The target is methylthioribose kinase from Bacillaceae.

Target sequence: MIQRFILLGEGYTDLYELFEIARTNQRRLLRLVQLDTVISGQKKSSLVVILQPAEPGKLMPLYLSLEGVYPPEEKETERYQLFEQLSHELDAPIHRLEVKPSADFNELELYFQYVIGVLRLNRFIPPLQ

Starting antibody Fv, numbered sequentially along each chain: VH: QVQLVQSGAEVKKPGASVKVSCKASGYRITLYYMHWVRQAPGQGLEWMGRIDPAFGETKYAPRLQDRVTMTRDTSTSTVYMELSSLRSEDTAVYYCARLGSSDKGEGDYWGQGTTVTVSS VL: DVVMTQSPLSLPVTLGQPASISCKSSQSLKFTSGKNGLNWFQQRPGQSPRRLIYEASNRASGVPDRFSGSGSGTDFTLKISRVEAEDVGVYYCMQDFKDPYTFGQGTRLEIK

Co-folded model of the target and the binder:
């Protein structure tokens, strides 16, 4: 089983794409994840949709919108409210986890490996059987 | 098969607390909210709140927020609802329910209900 | 809190005839996706509730097709095309659009 981030581009439209991935793949939805971190010096959260593999032994995709949203304790925003609406719509928990900033890493691939490791240690990514 | 089995009926005096258990089987409880809903005799349904069993995070109905506590034990696949400072109006059947599904249209799952009677 | 108002509260129906239950919310239940956070539950005497309809109009698995839901925004309807003896019970609408989740008062369906 291979777990891999699939980075959705930049900008607000990638946030809507992330949410649509969760809606259209609801049968395979494993987790909605909020990665609390620092982006450009500000406390923000990257959003992740984790799907089960389409078939046993296939890729487990982790779709990522890296742009970031303000979490509710920092600032109330429409973008975060849309994420909360998604959680209600799907009756799926939002799982929160603190992670190091991506800026602490020389390469984005190293950051993704770090985040996958943290997700696994916290049991956000169970092995598929 | 998904099954939610609740603890047995309770009789309590006003001012006491009650803790109802809900044991889940047939799915991983860390993937879904568990909701608690109660129903007073001859009355409608009232949502009490929910717990995310993965991390113990909760959301409570504002009317009950000061008196309700929801917890879980993932090693036994069990969630708990505790209601303190009981009053006669807390006499009800208490249900646990999984309202989310891994497949839309699969439906919901409810425990059998736990009758709590608060008598003075 | 979102207030959910059902009508009628008591619904005597002749066996084999249609039944209709209205549910109105104090605010729109429409997500940005266009779906509505509105559910219908059935509670038979002495039983736990079960969901009949989700997202206003979708039947849950195992629910007979004589049950249908419609509506959007603030006005919703549950219809039973031909009432059968096993349909006796109380029907609740519930919104899961925002916290706290709230139920209508219930509609008691009885056979005349």
């Amino acid at each position: 089983m291979i777990q891999r981030f699939i980075l959705l581009g930049e900008g607000y439209t990638d946030l809507y794409e992330l949410f649509e991935i969760a809606r259209t793949n609801q049968r395979r939805l494993l987790r909605l994840v909020q990665l609390d971190t620092v982006i450009s010096g500000q406390k923000k959260s990257s959003l992740v949709v984790i799907l089960q593999p389409a078939e046993p032994g296939k890729l487990m995709p982790l779709y990522l919108s890296l742009e970031g949203v303000y979490p509710p304790e920092e600032k109330e925003t429409e973008r975060y409210q849309l994420f909360e609406q998604l959680s209600h719509e799907l009756d799926a928990p939002i799982h929160r986890l603190e992670v190091k900033p991506s800026a602490d890493f020389n390469e984005l691939e190293l950051y993704f490996q770090y985040v996958i490791g943290v997700l696994r240690l916290n049991r956000f990514i169970p092995p598929l059987q | 098969q998904v099954q939610l089995v609740q603890s047995g009926a309770e009789v309590k005096k006003p001012g006491a607390s009650v803790k109802v258990s809900c044991k889940a089987s047939g799915y991983r409880i860390t993937l879904y909210y568990m909701h608690w809903v109660r129903q007073a005799p001859g009355q409608g349904l009232e949502w009490m709140g929910r717990i995310d069993p993965a991390f113990g995070e909760t959301k409570y109905a504002p009317r009950l927020q000061d008196r309700v506590t929801m917890t879980r034990d993932t090693s036994t696949s069990t969630v708990y609802m505790e209601l303190s400072s009981l009053r006669s109006e807390d006499t009800a059947v208490y249900y646990c329910a999984r309202l989310g599904s891994s497949d839309k249209g699969e439906g919901d799952y409810w425990g059998q209900g736990t009758t709590v009677t608060v008598s003075s | 809190d979102v207030v959910m108002t059902q009508s009628p509260l008591s619904l005597p129906v002749t066996l084999g005839q249609p039944a209709s239950i209205s549910c109105k919310s104090s605010q729109s239940l429409k997500f940005t996706s266009g779906k509505n956070g509105l559910n219908w539950f059935q509670q038979r005497p002495g039983q736990s509730p079960r969901r009949l309809i989700y997202e206003a109009s979708n039947r849950a698995s195992g629910v007979p097709d004589r049950f249908s839901g419609s509506g959007s925004g603030t006005d919703f309807t549950l219809k039973i095309s031909r009432v059968e003896a096993e349909d006796v019970g109380v029907y609740y609408c519930m919104q899961d659009f925002k916290d706290p989740y709230t139920f209508g008062q219930g509609t008691r369906l009885e056979i005349k």

All structures and effects on binding described here are computed, not measured.

## Candidate 1

Heavy-chain Asp52 changes to Gly in CDR-H2, and light-chain Asp99 to Asn in CDR-L3. The starting design has no reliable pose, so neither aspartate has assignable contacts. The model suggests that these mutations leave affinity lower than before. Removing the two negative charges yields no credible complex, and the start remains the running best.

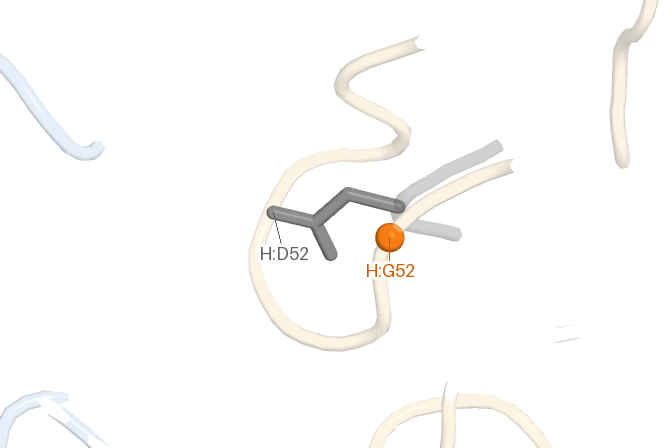
Heavy-chain Asp52 to Gly, with the old side chain gray and the new residue orange; target residues, blue in other close-ups, are too distant to be drawn. These views use one predicted model apiece and draw its polar contacts as dashes; the discussion ignores those that don't recur across predictions.

## Candidate 2

Heavy-chain Ser102 changes to Thr in CDR-H3, and light-chain Asp99 to Pro. In this model, the pair appears to leave the antibody worse at binding. Both new residues restrict the backbone, but without a dependable pose the cause stays open.

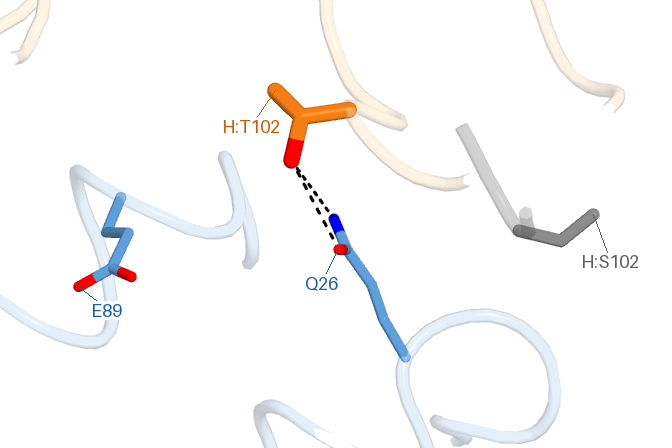
Heavy-chain Ser102 to Thr near target Gln26 and Glu89, with the old binder overlaid on the new pose.

## Candidate 3

Light-chain Ser33 changes to Asn in CDR-L1, and light-chain Tyr101 to Leu in CDR-L3. For this variant, predicted binding deteriorates. An aromatic ring and two hydroxyls are gone, though the placement is too uncertain to show whether they matter.

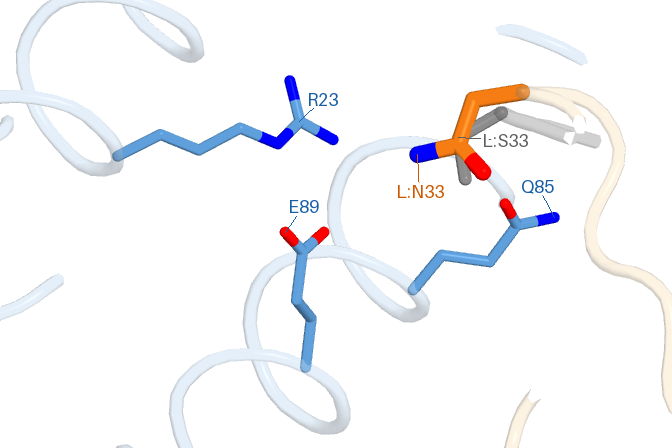
Light-chain Ser33 to Asn near target Arg23, Gln85 and Glu89, with the old binder overlaid on the new pose.

## Candidate 4

Heavy-chain Leu99 changes to Pro in CDR-H3, and light-chain Phe31 to Tyr in CDR-L1. The computed result for binding is a loss relative to the running best. There are no trustworthy contacts to explain it.

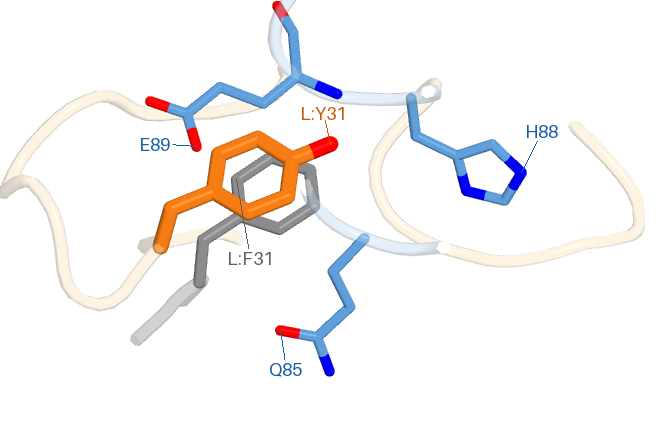
Light-chain Phe31 to Tyr beside target Gln85, His88 and Glu89.

## Candidate 5

Heavy-chain Tyr33 in CDR-H1 and heavy-chain Ser101 in CDR-H3 both change to Pro. The model suggests that this lowers affinity. Proline removes a backbone hydrogen-bond donor and could distort either loop, but the pose remains unresolved.

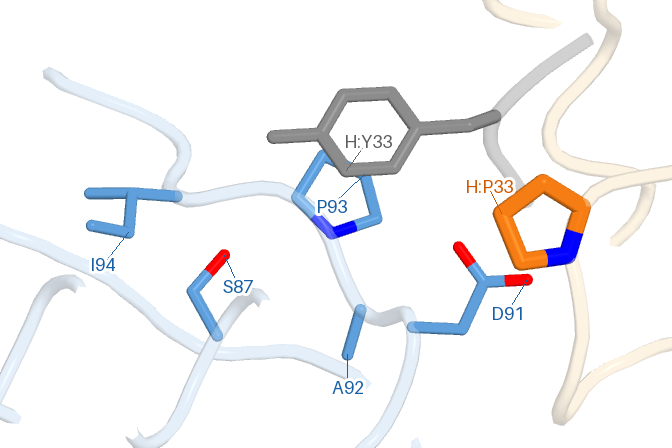
Heavy-chain Tyr33 to Pro beside target Asp91, Ala92 and Pro93.

## Candidate 6

Heavy-chain Tyr33 changes to Arg, and light-chain Phe31 to Leu. In this model, the antibody appears to bind less well, again without a settled pose. Each of these aromatic residues has now been replaced in two losing pairs, which hints that they are worth keeping.

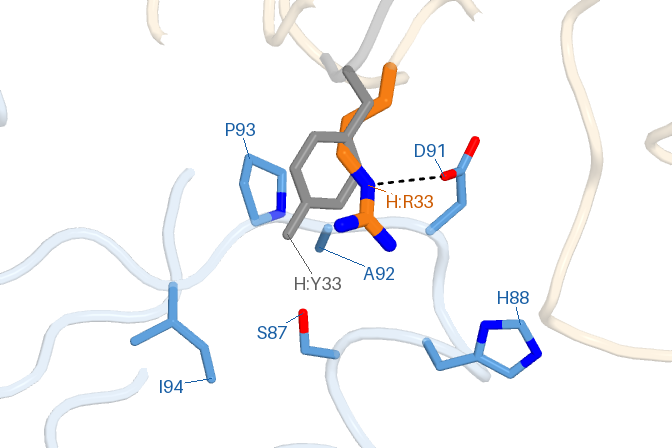
Heavy-chain Tyr33 to Arg beside target His88, Asp91 and Pro93.

## Candidate 7

Heavy-chain Phe55 changes to Gln in CDR-H2, and heavy-chain Lys104 to Arg in CDR-H3. Neither old residue has assignable contacts. For this variant, predicted binding improves greatly, and it becomes the running best.

A well-defined complex emerges. Heavy-chain Gln55 lies against target His95, Arg96 and Phe124 and hydrogen-bonds to the backbone of Arg96, in a strand. Heavy-chain Arg104 rests on target Gln26 and hydrogen-bonds to the backbone of target Asp91, in a loop. An amide can satisfy exposed backbone groups as a phenyl ring cannot, and arginine offers more reach and more donors than lysine. Either mutation, or both, may account for the gain.

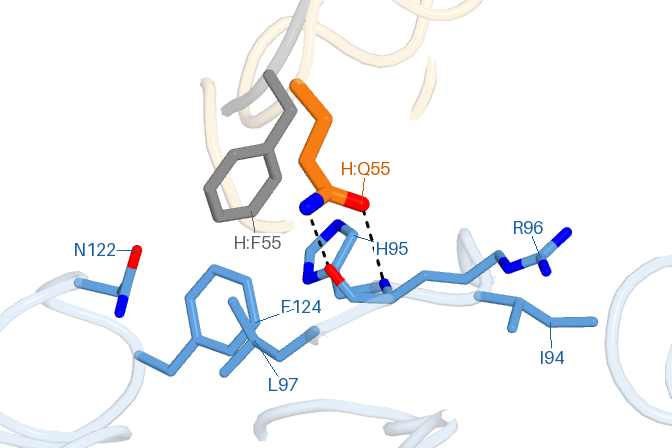
Heavy-chain Phe55 to Gln beside target His95, Arg96 and Phe124.

## Candidate 8

Heavy-chain His35, a CDR-H1 residue hydrogen-bonded to target Asp91, changes to Asn. Heavy-chain Arg104, which meets target Gln26 and the Asp91 backbone, changes to Phe. The computed result for binding is a large loss relative to the running best, and the pose becomes uncertain. Both mutations replace partners of target Asp91, suggesting that this residue is an anchor.

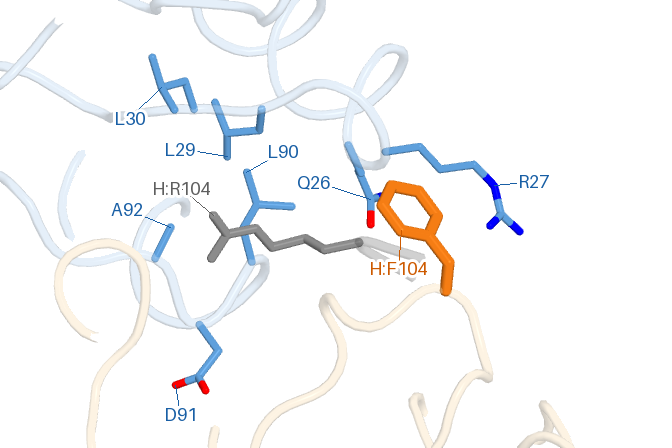
Heavy-chain Arg104 to Phe, overlaid on the earlier pose near target Gln26, Leu29 and Asp91.

## Candidate 9

Heavy-chain Asp103 changes to Pro in CDR-H3, and light-chain Ser33 to Thr. The aspartate forms a salt bridge with target Arg27 and bonds through its backbone to target Gln26. The serine touches target Arg23 and hydrogen-bonds to target Glu89. The model suggests that the pair leaves affinity lower than before.

The proline only grazes target Gln26 and Arg27, while the threonine keeps the Arg23 contact but loses the Glu89 bond. Light-chain Tyr101 gains packing and a hydrogen bond with target His88, apparently too little to offset the lost polar contacts.

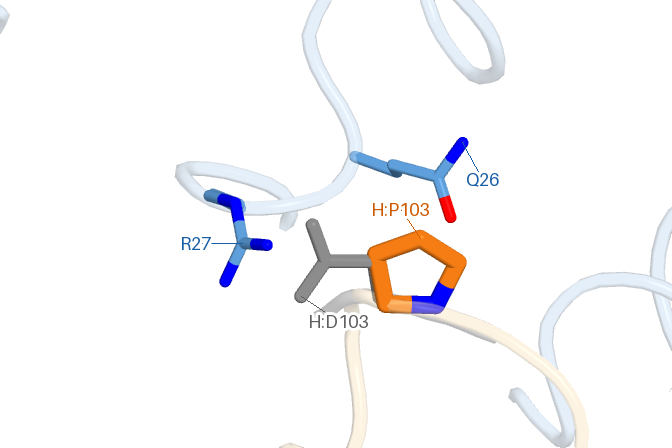
Heavy-chain Asp103 to Pro beside target Gln26 and Arg27.

## Candidate 10

Heavy-chain Leu31, which lies against target Leu30 and Arg31 from CDR-H1, changes to Asp. Heavy-chain Gln55, the partner of target His95, Arg96 and Phe124, changes to Ile. In this model, the antibody appears far worse at binding and cannot be placed reliably. Isoleucine cannot make the side-chain hydrogen bond, and aspartate is probably a poor substitute for leucine's nonpolar surface.

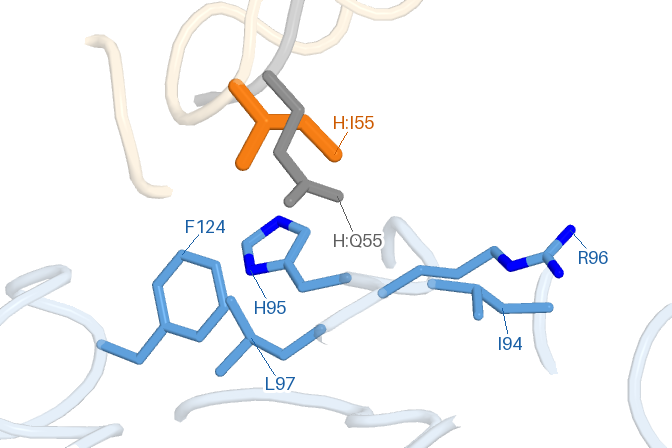
Heavy-chain Gln55 to Ile beside target His95, Arg96 and Phe124.

## Candidate 11

Heavy-chain Tyr32, a CDR-H1 residue that just brushes target Pro93, changes to Ile. Heavy-chain Gln55, bonded to the target Arg96 backbone, changes to Trp. Predicted binding deteriorates sharply, and no dependable pose remains. The bulky indole may fit poorly against the strand, although the tyrosine could also matter by supporting its own loop.

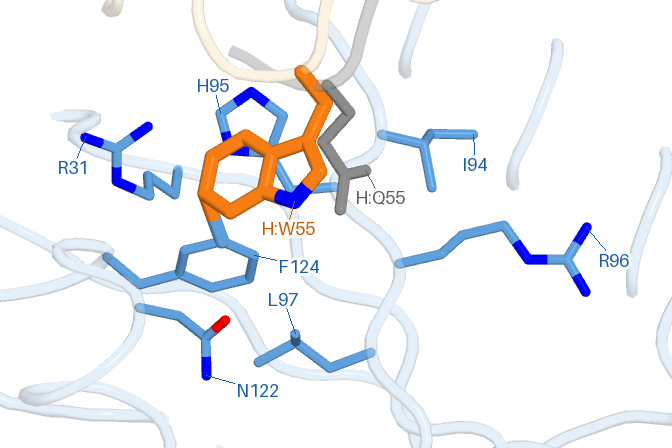
Heavy-chain Gln55 to Trp beside target Arg31, His95, Arg96 and Phe124.

## Candidate 12

At the same two sites, facing target Pro93 and Arg96, heavy-chain Tyr32 changes to Val and heavy-chain Gln55 to Glu. The computed result is a large loss of binding, with no clear placement. Glutamate has nearly the shape of glutamine but is charged and lacks its donor. This fits a need to donate a hydrogen bond to the target backbone, though the valine's effect cannot be separated.

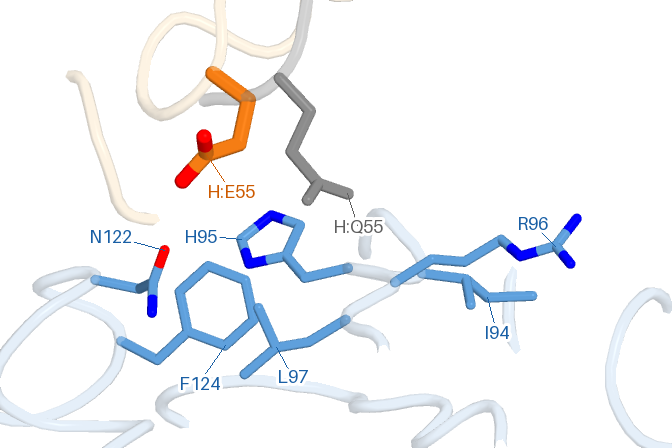
Heavy-chain Gln55 to Glu beside target His95, Arg96 and Phe124.

## Candidate 13

Heavy-chain Gln55, on the target strand, changes to Leu, and light-chain Thr32 changes to Ile in CDR-L1. The threonine touches target Leu82 and hydrogen-bonds to target Gln85 through both backbone and side chain. The model suggests that affinity falls far below that of the running best. The pose is no longer defined, plausibly because both new side chains lack hydrogen-bonding groups.

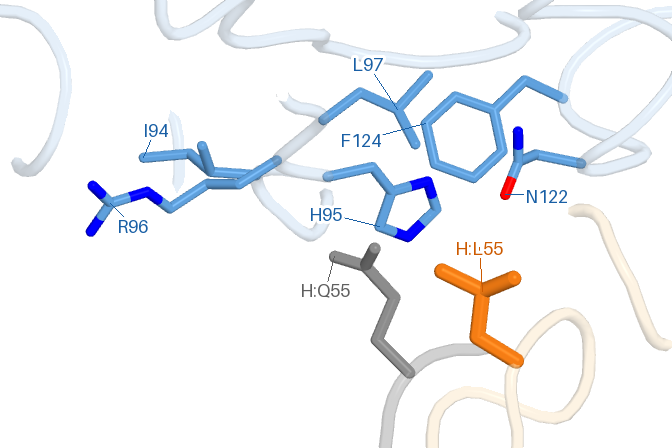
Heavy-chain Gln55 to Leu beside target His95, Arg96, Asn122 and Phe124.

## Candidate 14

Heavy-chain Gln55 to Leu is now paired with light-chain Tyr101 to Leu, replacing a ring in marginal contact with target His88 and Asp91. In this model, the antibody appears much worse at binding and again lacks a reliable pose. Loss of the glutamine's bond to target Arg96 is the simplest explanation common to candidates 10 to 14, although none tests it alone.

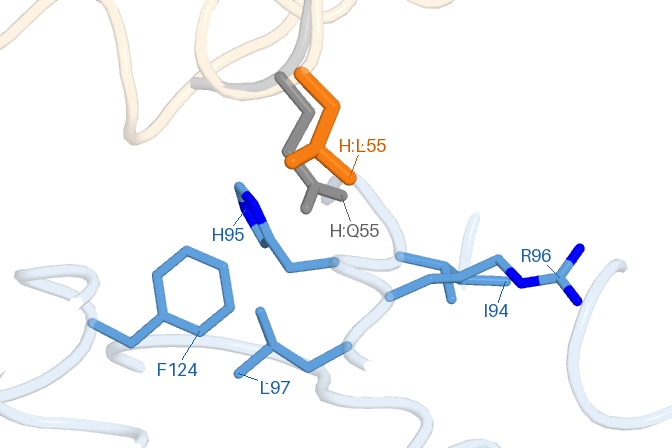
Heavy-chain Gln55 to Leu beside target Ile94, His95, Arg96 and Phe124.

## Candidate 15

Heavy-chain Asp103 changes to Asn, and heavy-chain Arg104 to Thr. Between them, the old residues engage target Gln26, Arg27 and the Asp91 backbone. Predicted binding deteriorates greatly, leaving the placement uncertain. Asparagine cannot form the salt bridge, and threonine is probably too short to reach the target loop.

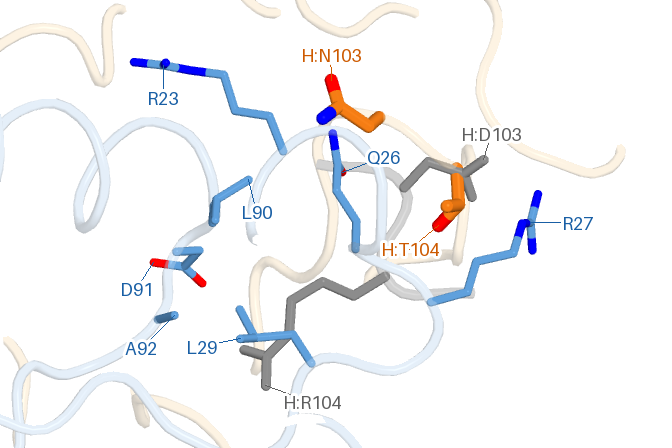
Heavy-chain Arg104 to Thr and Asp103 to Asn, overlaid on the earlier pose near target Gln26, Arg27 and Asp91.

## Candidate 16

Heavy-chain Asp103, the partner of target Gln26 and Arg27, changes to Pro. Light-chain Asp96, a CDR-L3 residue that skims target His88, changes to Leu. The computed result for binding is a gain over the running best, and both mutations are carried forward.

The proline rests against target Gln26, and the leucine still makes only glancing contact with His88. Light-chain Tyr101 gains packing and a hydrogen bond with target His88, as in candidate 9, so that shift may follow from the proline. The opposite outcomes may reflect keeping light-chain Ser33, removing the charge at light-chain position 96, or both.

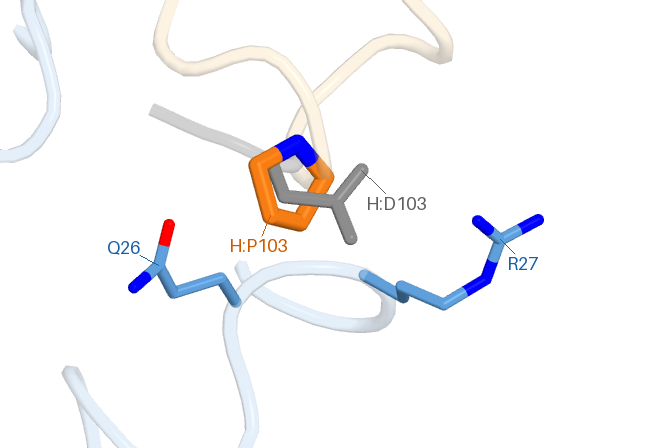
Heavy-chain Asp103 to Pro with target Gln26 and Arg27.

## Candidate 17

Heavy-chain Arg28, a CDR-H1 residue that lightly touches target Leu30 and Gln52, changes to Asp. Heavy-chain Ala54, against target His95 in CDR-H2, changes to Leu. The model suggests that these mutations leave affinity higher than before, making this the running best.

The leucine reaches both target His95 and Phe124, taking over the latter contact from heavy-chain Gln55. The aspartate only grazes target Arg31, while heavy-chain Arg104 gains a hydrogen bond to the target Leu30 backbone. Fuller nonpolar packing and a better charge match near target Arg31 may both contribute.

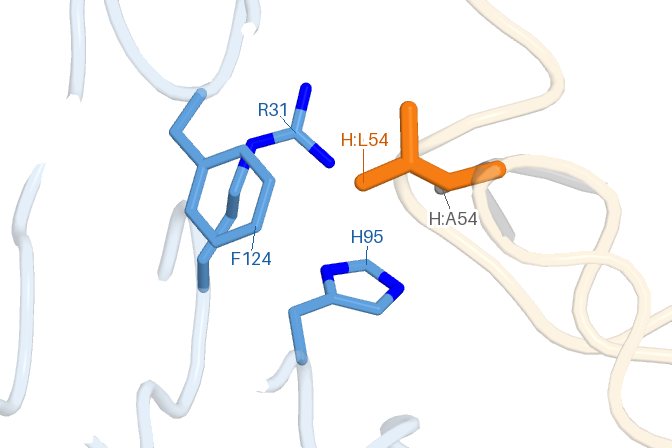
Heavy-chain Ala54 to Leu beside target Arg31, His95 and Phe124.

## The resulting interface

Candidate 17 is the best overall, with predicted binding far better than that of the start. It carries heavy-chain Arg28 to Asp, Ala54 to Leu, Phe55 to Gln, Asp103 to Pro and Lys104 to Arg, together with light-chain Asp96 to Leu.

Final sequence: VH: QVQLVQSGAEVKKPGASVKVSCKASGYDITLYYMHWVRQAPGQGLEWMGRIDPLQGETKYAPRLQDRVTMTRDTSTSTVYMELSSLRSEDTAVYYCARLGSSPRGEGDYWGQGTTVTVSS VL: DVVMTQSPLSLPVTLGQPASISCKSSQSLKFTSGKNGLNWFQQRPGQSPRRLIYEASNRASGVPDRFSGSGSGTDFTLKISRVEAEDVGVYYCMQLFKDPYTFGQGTRLEIK

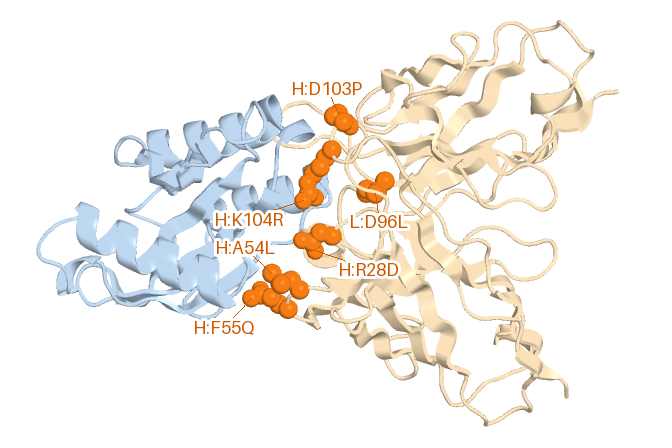
The final complex, with the target pale blue, the binder pale orange and side chains that differ from the start as orange spheres.

The predictions favor hydrogen bonds to the target backbone, surrounded by close packing. The best-supported choices are a neutral amide, glutamine, at heavy-chain position 55 facing target Arg96, and a long donor, arginine, at heavy-chain position 104, which in the final complex reaches target Leu30. Heavy-chain Leu31 and Leu54 supply nonpolar surface. Along the target stretch from Leu90 to His95, the model favors an aromatic heavy-chain Tyr33 and polar heavy-chain His35, Asp52 and Ser101.

On the target helix bearing Gln85, His88 and Glu89, the favored light-chain residues are aromatic Phe31 and Tyr101 and the small hydroxyl-bearing Thr32 and Ser33. The salt bridge to target Arg27 appears dispensable when heavy-chain Pro103 accompanies light-chain Leu96.

Because every mutation comes with a partner, these individual preferences remain inferences. The predictions argue most strongly against hydrophobic or acidic residues at heavy-chain position 55, and against short or aromatic ones at heavy-chain position 104.